Substitutions in an antibody Fv against a Shewanella algae RelE/ParE toxin

Target, a type II toxin-antitoxin system RelE/ParE family toxin (possibly a single domain): MNMNYSVVWEDDGVSDRLQHIEHLFENAGEAVAVKANNKVSSATDLLSASPYMGVGWSGKGRRLNIPALKISLFYSVDDEMKEVRISRMLHNSIRL

Starting Fv: VH: EVQLQESGPSLVKPSQTLSLTCSVTGDSITRNFWNWIRKFPGNKLEYMGYISLSGRTSYNPSLESRISITRDTSKNQYYLQLNSVTTEDTATYFCARLNFAYERDYWGQGTTLTVSS VL: QAVVTQESALTTSPGETVTLTCRSSTGAVSEVFSANWVQEKPDHLFTGLIGGTTKRMPGVPARFSGSLIGDKAALTITGAQTEDEAIYFCALERIGSAVFGGGTKLTVL

The site was a mostly helical face of the toxin, with hydrophobic Val14, Leu18, Ile21 and Phe25 among the acidic Asp12, Glu22, Glu26 and Glu30. The starting heavy chain (HC) covered the stretch from Asp11 to Glu26, and the light chain (LC) reached Ile21, Phe25, Glu30 and Asp45. Binder residues carry an HC or LC label, and unlabelled residues are the target's. Numbering is sequential along each chain.

All structures and binding effects here were inferred by computation, and none was observed in an experiment. Each mutant was built on and compared with the reference, meaning the best design up to that point.

HC S54G scored level with the starting design, which remained the reference. Glycine could not make the serine's hydrogen bond to Glu22, but HC Arg56 left Glu26 to form a salt bridge with Glu22, which may have made up for the loss.

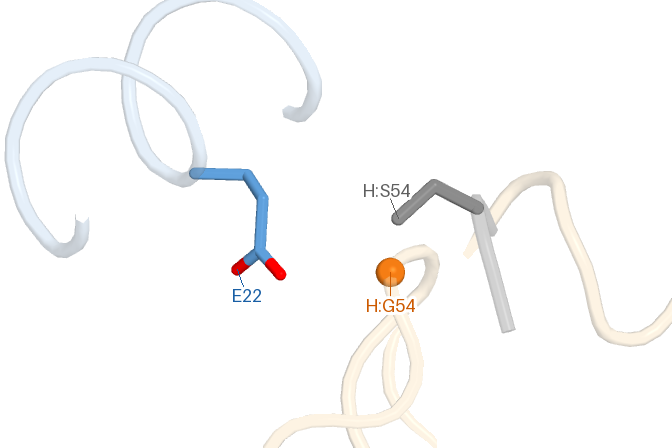
HC S54G beside Glu22, with the old side chain in gray, the new one in orange and target residues in blue. Here and below, any dashes link polar atoms that lie close in one sampled model; some don't hold up in repeat predictions, and the text doesn't count them.

HC L53F + HC F100D scored far below the reference. HC Leu53 had rested against Leu18 and Gln19, while HC Phe100 had only grazed Asn37. The mutant could not be placed reliably, so neither the bulkier ring nor the added negative charge could be singled out as the cause.

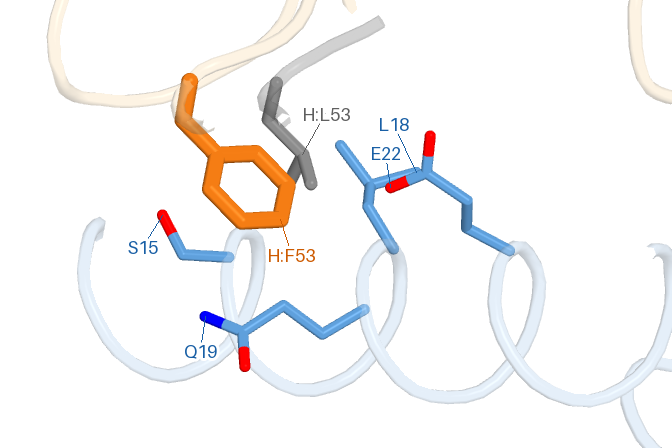
HC L53F with Ser15, Leu18, Gln19 and Glu22.

HC R31Y + HC N32S underperformed in silico. Tyrosine lay against Asp11 but lost the arginine's salt bridge to Asp12 and its hydrogen bond to the Asp11 backbone. The shorter serine hardly reached Leu18, and HC Asp27 came close to the like-charged Asp11. Any of these changes could have contributed.

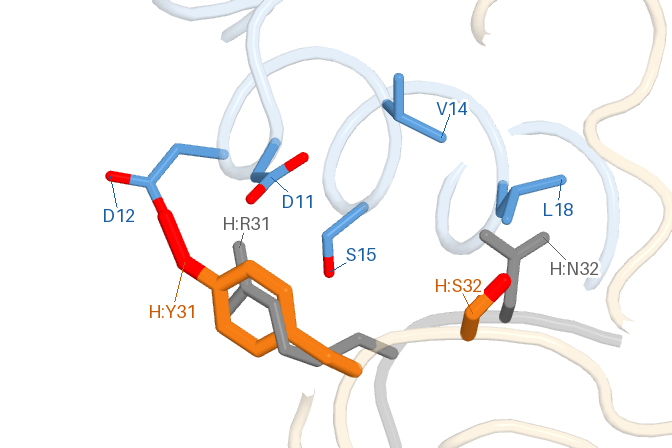
HC R31Y + HC N32S with Asp11, Asp12, Val14, Ser15 and Leu18.

By the model, HC S52K + HC R56Q was less likely to bind. Lysine replaced the serine's hydrogen bond to Glu22 with salt bridges to Glu22 and Glu26. Glutamine, however, gave up the arginine's bridge to Glu26, and HC Asn32 came away from Leu18. Relocating the positive charge within CDR-H2 apparently did not repay those losses.

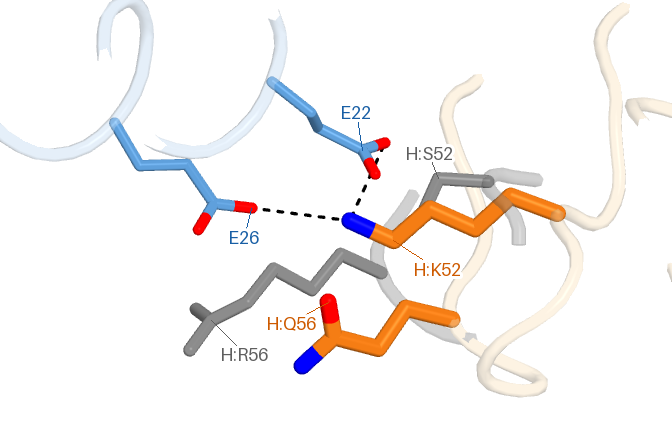
HC S52K + HC R56Q with Glu22 and Glu26.

HC S52K + LC V32G outperformed the starting design in silico and became the reference. The lysine lay along Glu22 and paired with Glu26, while the backbones of HC Leu53 and HC Ser54 hydrogen-bonded to Glu22. LC Val32 had made no lasting contact, and the glycine just brushed Val34. HC Phe100 gained Ile21 as HC Tyr102 left Arg17. Removing the branched valine may have let CDR-L1 settle closer, though this pair alone could not apportion the credit.

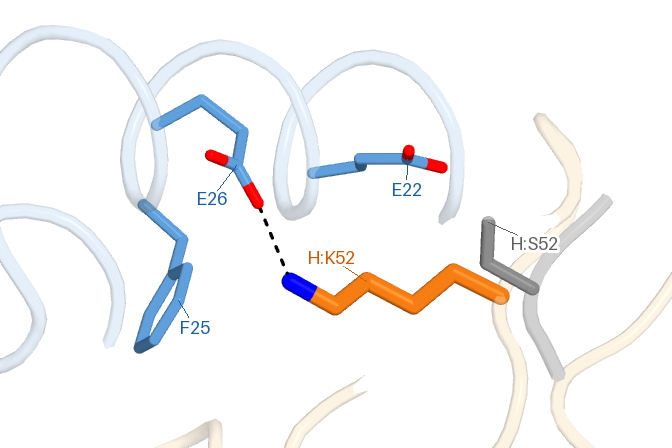
HC S52K with Glu22, Phe25 and Glu26.

LC V29F scored below the new reference. Neither side chain held a contact with the target, so the effect was presumably indirect. Nearby, the LC Gly32 backbone gained a hydrogen bond to Asn38, and LC Phe33 met Glu30 and Val34, but the CDR-H2 backbone bonds to Glu22 disappeared.

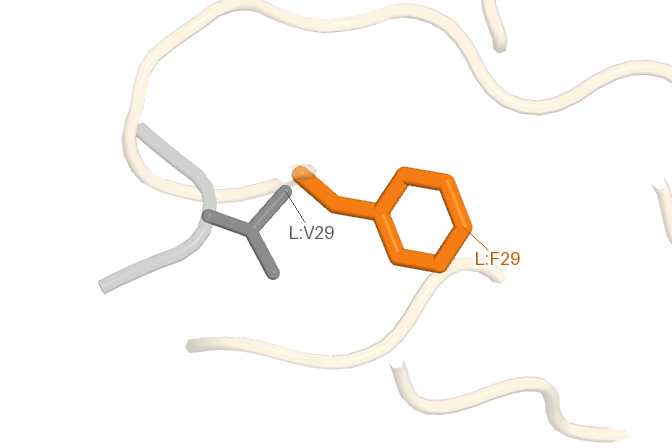
LC V29F, with no target residue near enough to be drawn.

The model rated HC R31H + HC L53S much less likely to bind. The pair removed both the arginine that bridged to Asp12 and the leucine that covered Leu18 and Gln19. No dependable complex emerged from which to read new contacts.

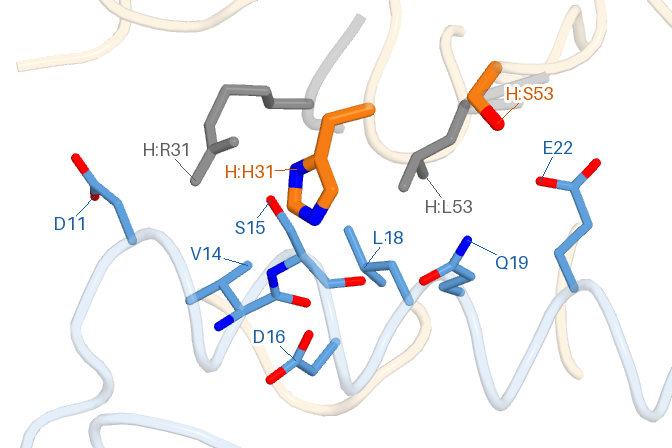
HC R31H + HC L53S, overlaid on the reference pose, with Asp11, Val14, Ser15, Asp16, Leu18, Gln19 and Glu22.

The reversion HC K52S made no appreciable difference to the score, and lysine was kept. Serine recovered its hydrogen bond to Glu22, while the lysine's bridge to Glu26, the CDR-H2 backbone bonds and the HC Glu103 contact with Val14 were lost. Since this mutant differed from the start only by LC V32G, the glycine was the likelier source of the earlier gain.

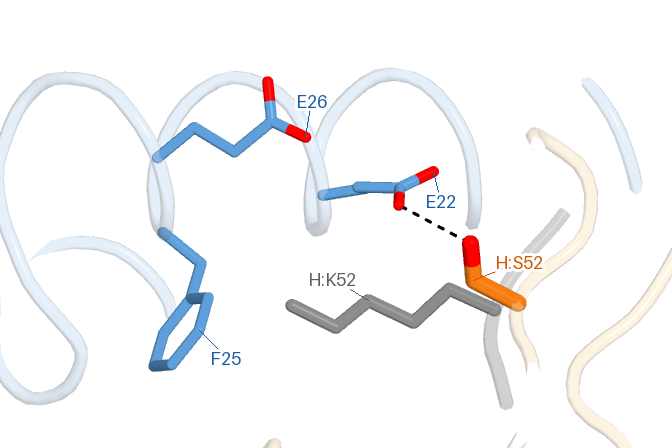
HC K52S with Glu22, Phe25 and Glu26.

LC G96A scored above the reference and was carried forward. Glycine had scarcely met Phe25 and Glu30, whereas alanine sat against the Phe25 ring and hydrogen-bonded to Glu30 through its backbone. LC Lys55 also gained a hydrogen bond to Thr44. The added methyl group plausibly filled a small gap and steadied CDR-L3.

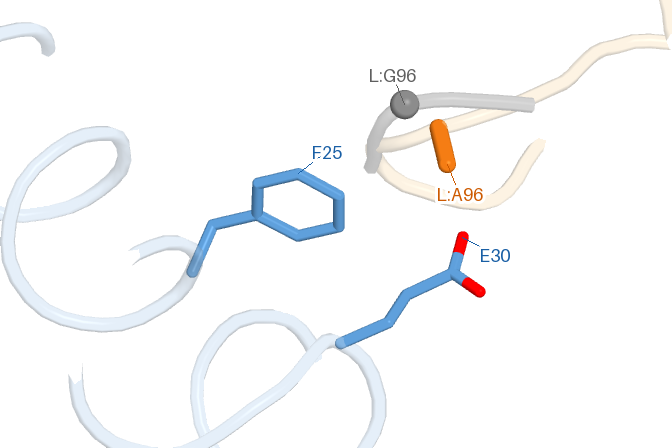
LC G96A with Phe25 and Glu30.

With HC R31T, the design underperformed in silico. Arginine had formed a salt bridge with Asp12 and a backbone hydrogen bond to Ser15, but the short, neutral threonine only skimmed Leu18. HC Phe100 gained Phe25, while contacts with Val14, Ile21 and Glu30 were lost elsewhere. This single substitution suggested that the long, positive side chain helped anchor the acidic end of the site.

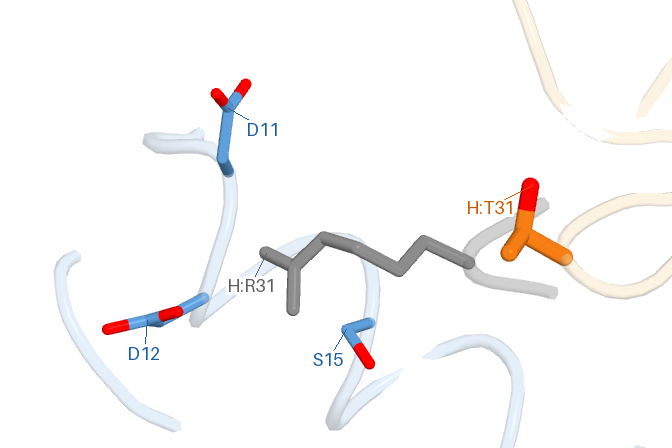
HC R31T with Asp11, Asp12 and Ser15.

HC L53S on its own scored far below the reference. The leucine's contacts with Leu18 and Gln19 had no readable replacement, because the model found no trustworthy placement. A small polar side chain probably could not cover that surface, and this alone could have explained the result when it was paired with HC R31H.

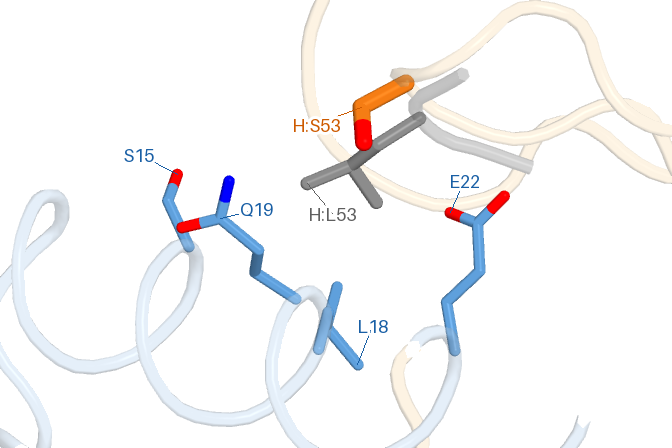
HC L53S, overlaid on the reference pose, with Ser15, Leu18, Gln19 and Glu22.

HC R56S was about as likely to bind as the reference, by the model, and was not adopted. In this background the arginine lay against Glu26 without a salt bridge, and serine instead hydrogen-bonded to Glu22 and Glu26. A hydroxyl therefore seemed an adequate partner for these acids.

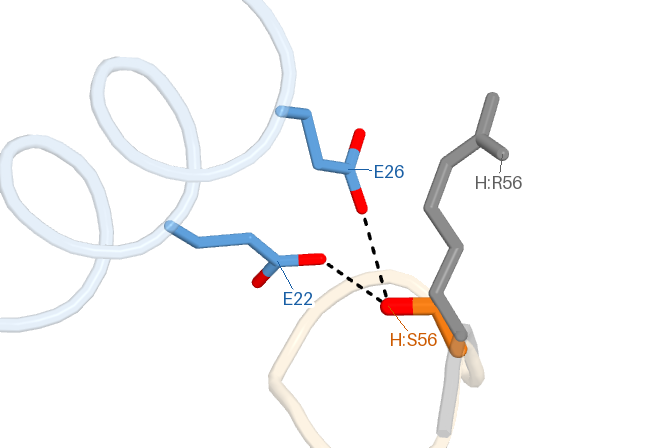
HC R56S with Glu22 and Glu26.

HC L53D + LC A96N underperformed by a wide margin in silico, and its position on the target was uncertain. Both substitutions put polar groups where nonpolar ones had met Leu18 and Phe25, respectively. The aspartate could also have been repelled by Glu22, but the two effects were not separated.

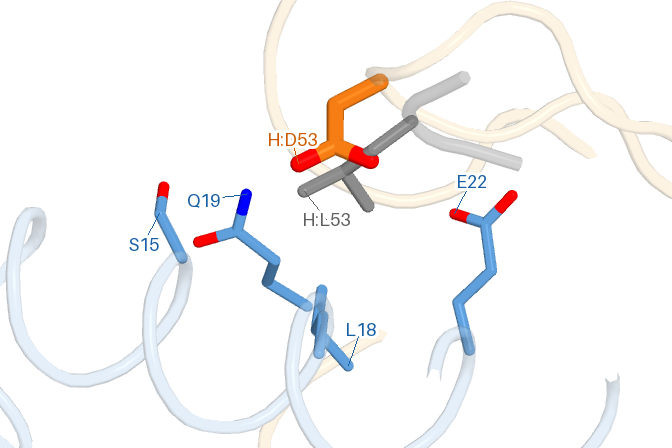
HC L53D, overlaid on the reference pose, with Ser15, Leu18, Gln19 and Glu22.

HC L53A + HC S54N scored far lower than the reference. The Fv shifted, with alanine losing Leu18 and Gln19 and hardly reaching Glu22, and asparagine keeping none of the serine's bonds to Glu22. HC Phe33 gained Glu22, but the HC Arg31 bridge to Asp12 and contacts with Val14 and Glu26 were lost. Alanine may have been too small to hold the loop in place, although the asparagine could have shared the blame.

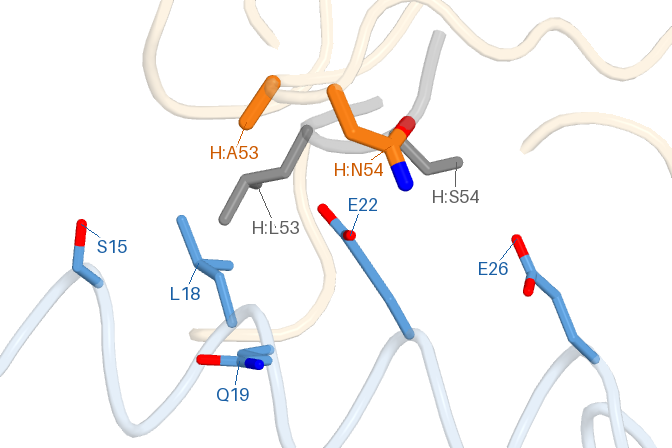
HC L53A + HC S54N with Ser15, Leu18, Gln19, Glu22 and Glu26.

HC L53K left the Fv much less likely to bind, by the model. No credible pose was found, even though lysine offered a charge complementary to nearby Glu22. With small, acidic, basic and aromatic replacements all faring poorly, alone or in pairs, the position seemed to need leucine's shape as well as its hydrophobicity against Leu18 and Gln19.

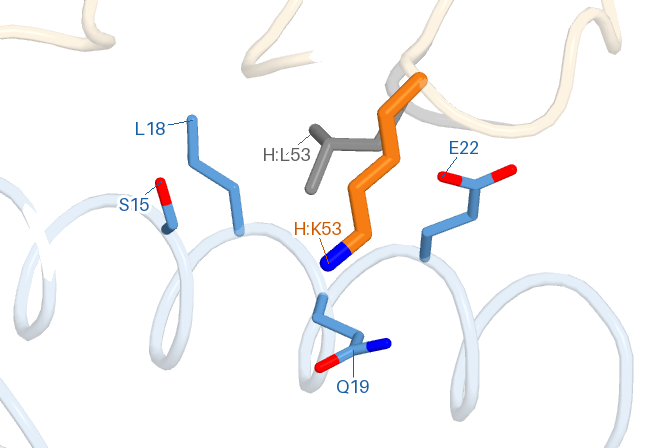
HC L53K, overlaid on the reference pose, with Ser15, Leu18, Gln19 and Glu22.

HC K52S, now in the LC Ala96 background, outperformed the reference in silico and replaced it. By this stage the lysine lay along Glu22 without bridging to Glu26. Serine restored a direct hydrogen bond to Glu22, although the neighboring backbone bonds were again lost. A lysine without a salt bridge may have had little to offer, which would explain why the same reversion had earlier been neutral.

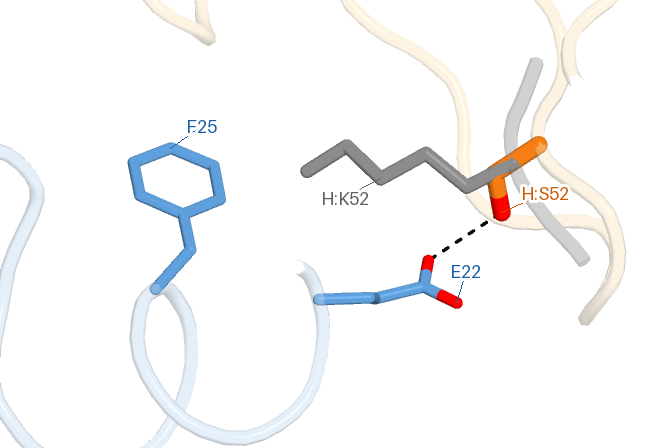
HC K52S with Glu22 and Phe25.

LC R94N scored far below this reference. Arginine had lain against Glu30 and formed a salt bridge with it, while the shorter, uncharged asparagine made only a glancing contact. LC Ile95 also lost Phe25, and HC Glu103 lost its hold on Trp9. The charge pair thus appeared to help seat the Fv well beyond CDR-L3.

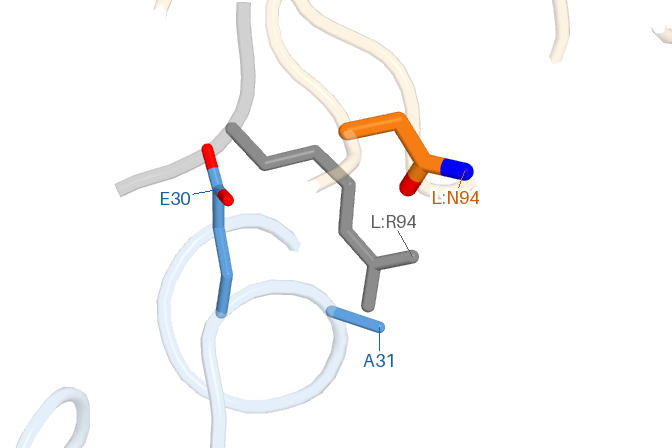
LC R94N with Glu30 and Ala31, the previous binder overlaid on the new pose.

LC V29F + LC A96S scored above the reference and was kept. The phenylalanine again stayed off the target, and serine only lightly met Phe25 and Glu30, giving up the alanine's closer contacts. The gains lay elsewhere: backbone hydrogen bonds from HC Arg31 to Ser15 and from LC Gly32 to Asn38, and LC Phe33 against Glu30, while LC Ile95 lost Ala33. The CDR-L1 gains resembled those of LC V29F alone, which had scored lower in an earlier background, so the contacts did not fully explain the result and neither substitution could be credited separately.

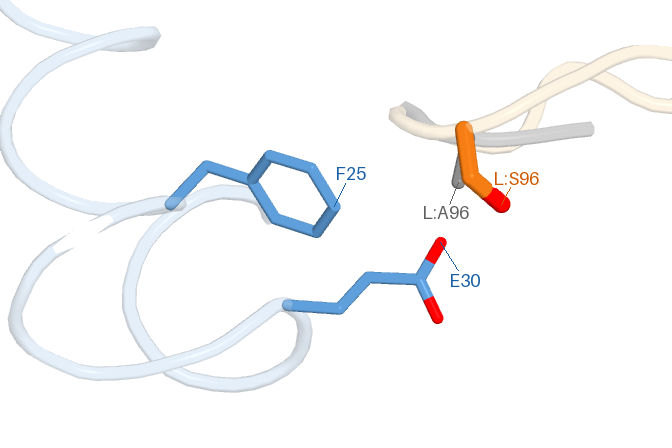
LC A96S with Phe25 and Glu30.

That mutant was the best design overall, with a confidently modelled interface and a score far above the start. Its net changes were LC V29F + LC V32G + LC G96S, the heavy chain having returned to its original sequence.

Final Fv: VH: EVQLQESGPSLVKPSQTLSLTCSVTGDSITRNFWNWIRKFPGNKLEYMGYISLSGRTSYNPSLESRISITRDTSKNQYYLQLNSVTTEDTATYFCARLNFAYERDYWGQGTTLTVSS VL: QAVVTQESALTTSPGETVTLTCRSSTGAFSEGFSANWVQEKPDHLFTGLIGGTTKRMPGVPARFSGSLIGDKAALTITGAQTEDEAIYFCALERISSAVFGGGTKLTVL

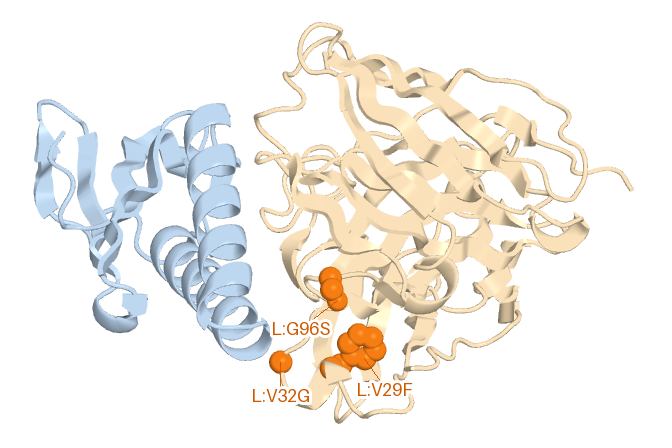
The final complex, with the target in pale blue, the binder in pale orange and side chains that differ from the start as orange spheres.

Overall, the predictions favored a hydrophobic center held between positive charges. The clearest preferences were leucine at HC 53 against Leu18 and Gln19, arginine at HC 31 for Asp12, and arginine at LC 94 for Glu30. In the final model, HC Phe33, HC Phe100 and LC Ile95 together covered Leu18, Ile21, Phe25 and Val34, and LC Lys55 paired with Asp45, although these positions were not tested singly.

Around Glu22 and Glu26, small hydrogen-bond donors were enough: serine suited HC 52, and HC 54 and HC 56 each tolerated a smaller residue. The model also favored small residues where the light chain approached the target, with glycine at LC 32 and alanine or serine at LC 96, the serine tested only alongside LC Phe29. The changes to avoid were replacing HC Leu53, even with a charge that complemented the target, and exchanging either anchoring arginine for a shorter, neutral side chain.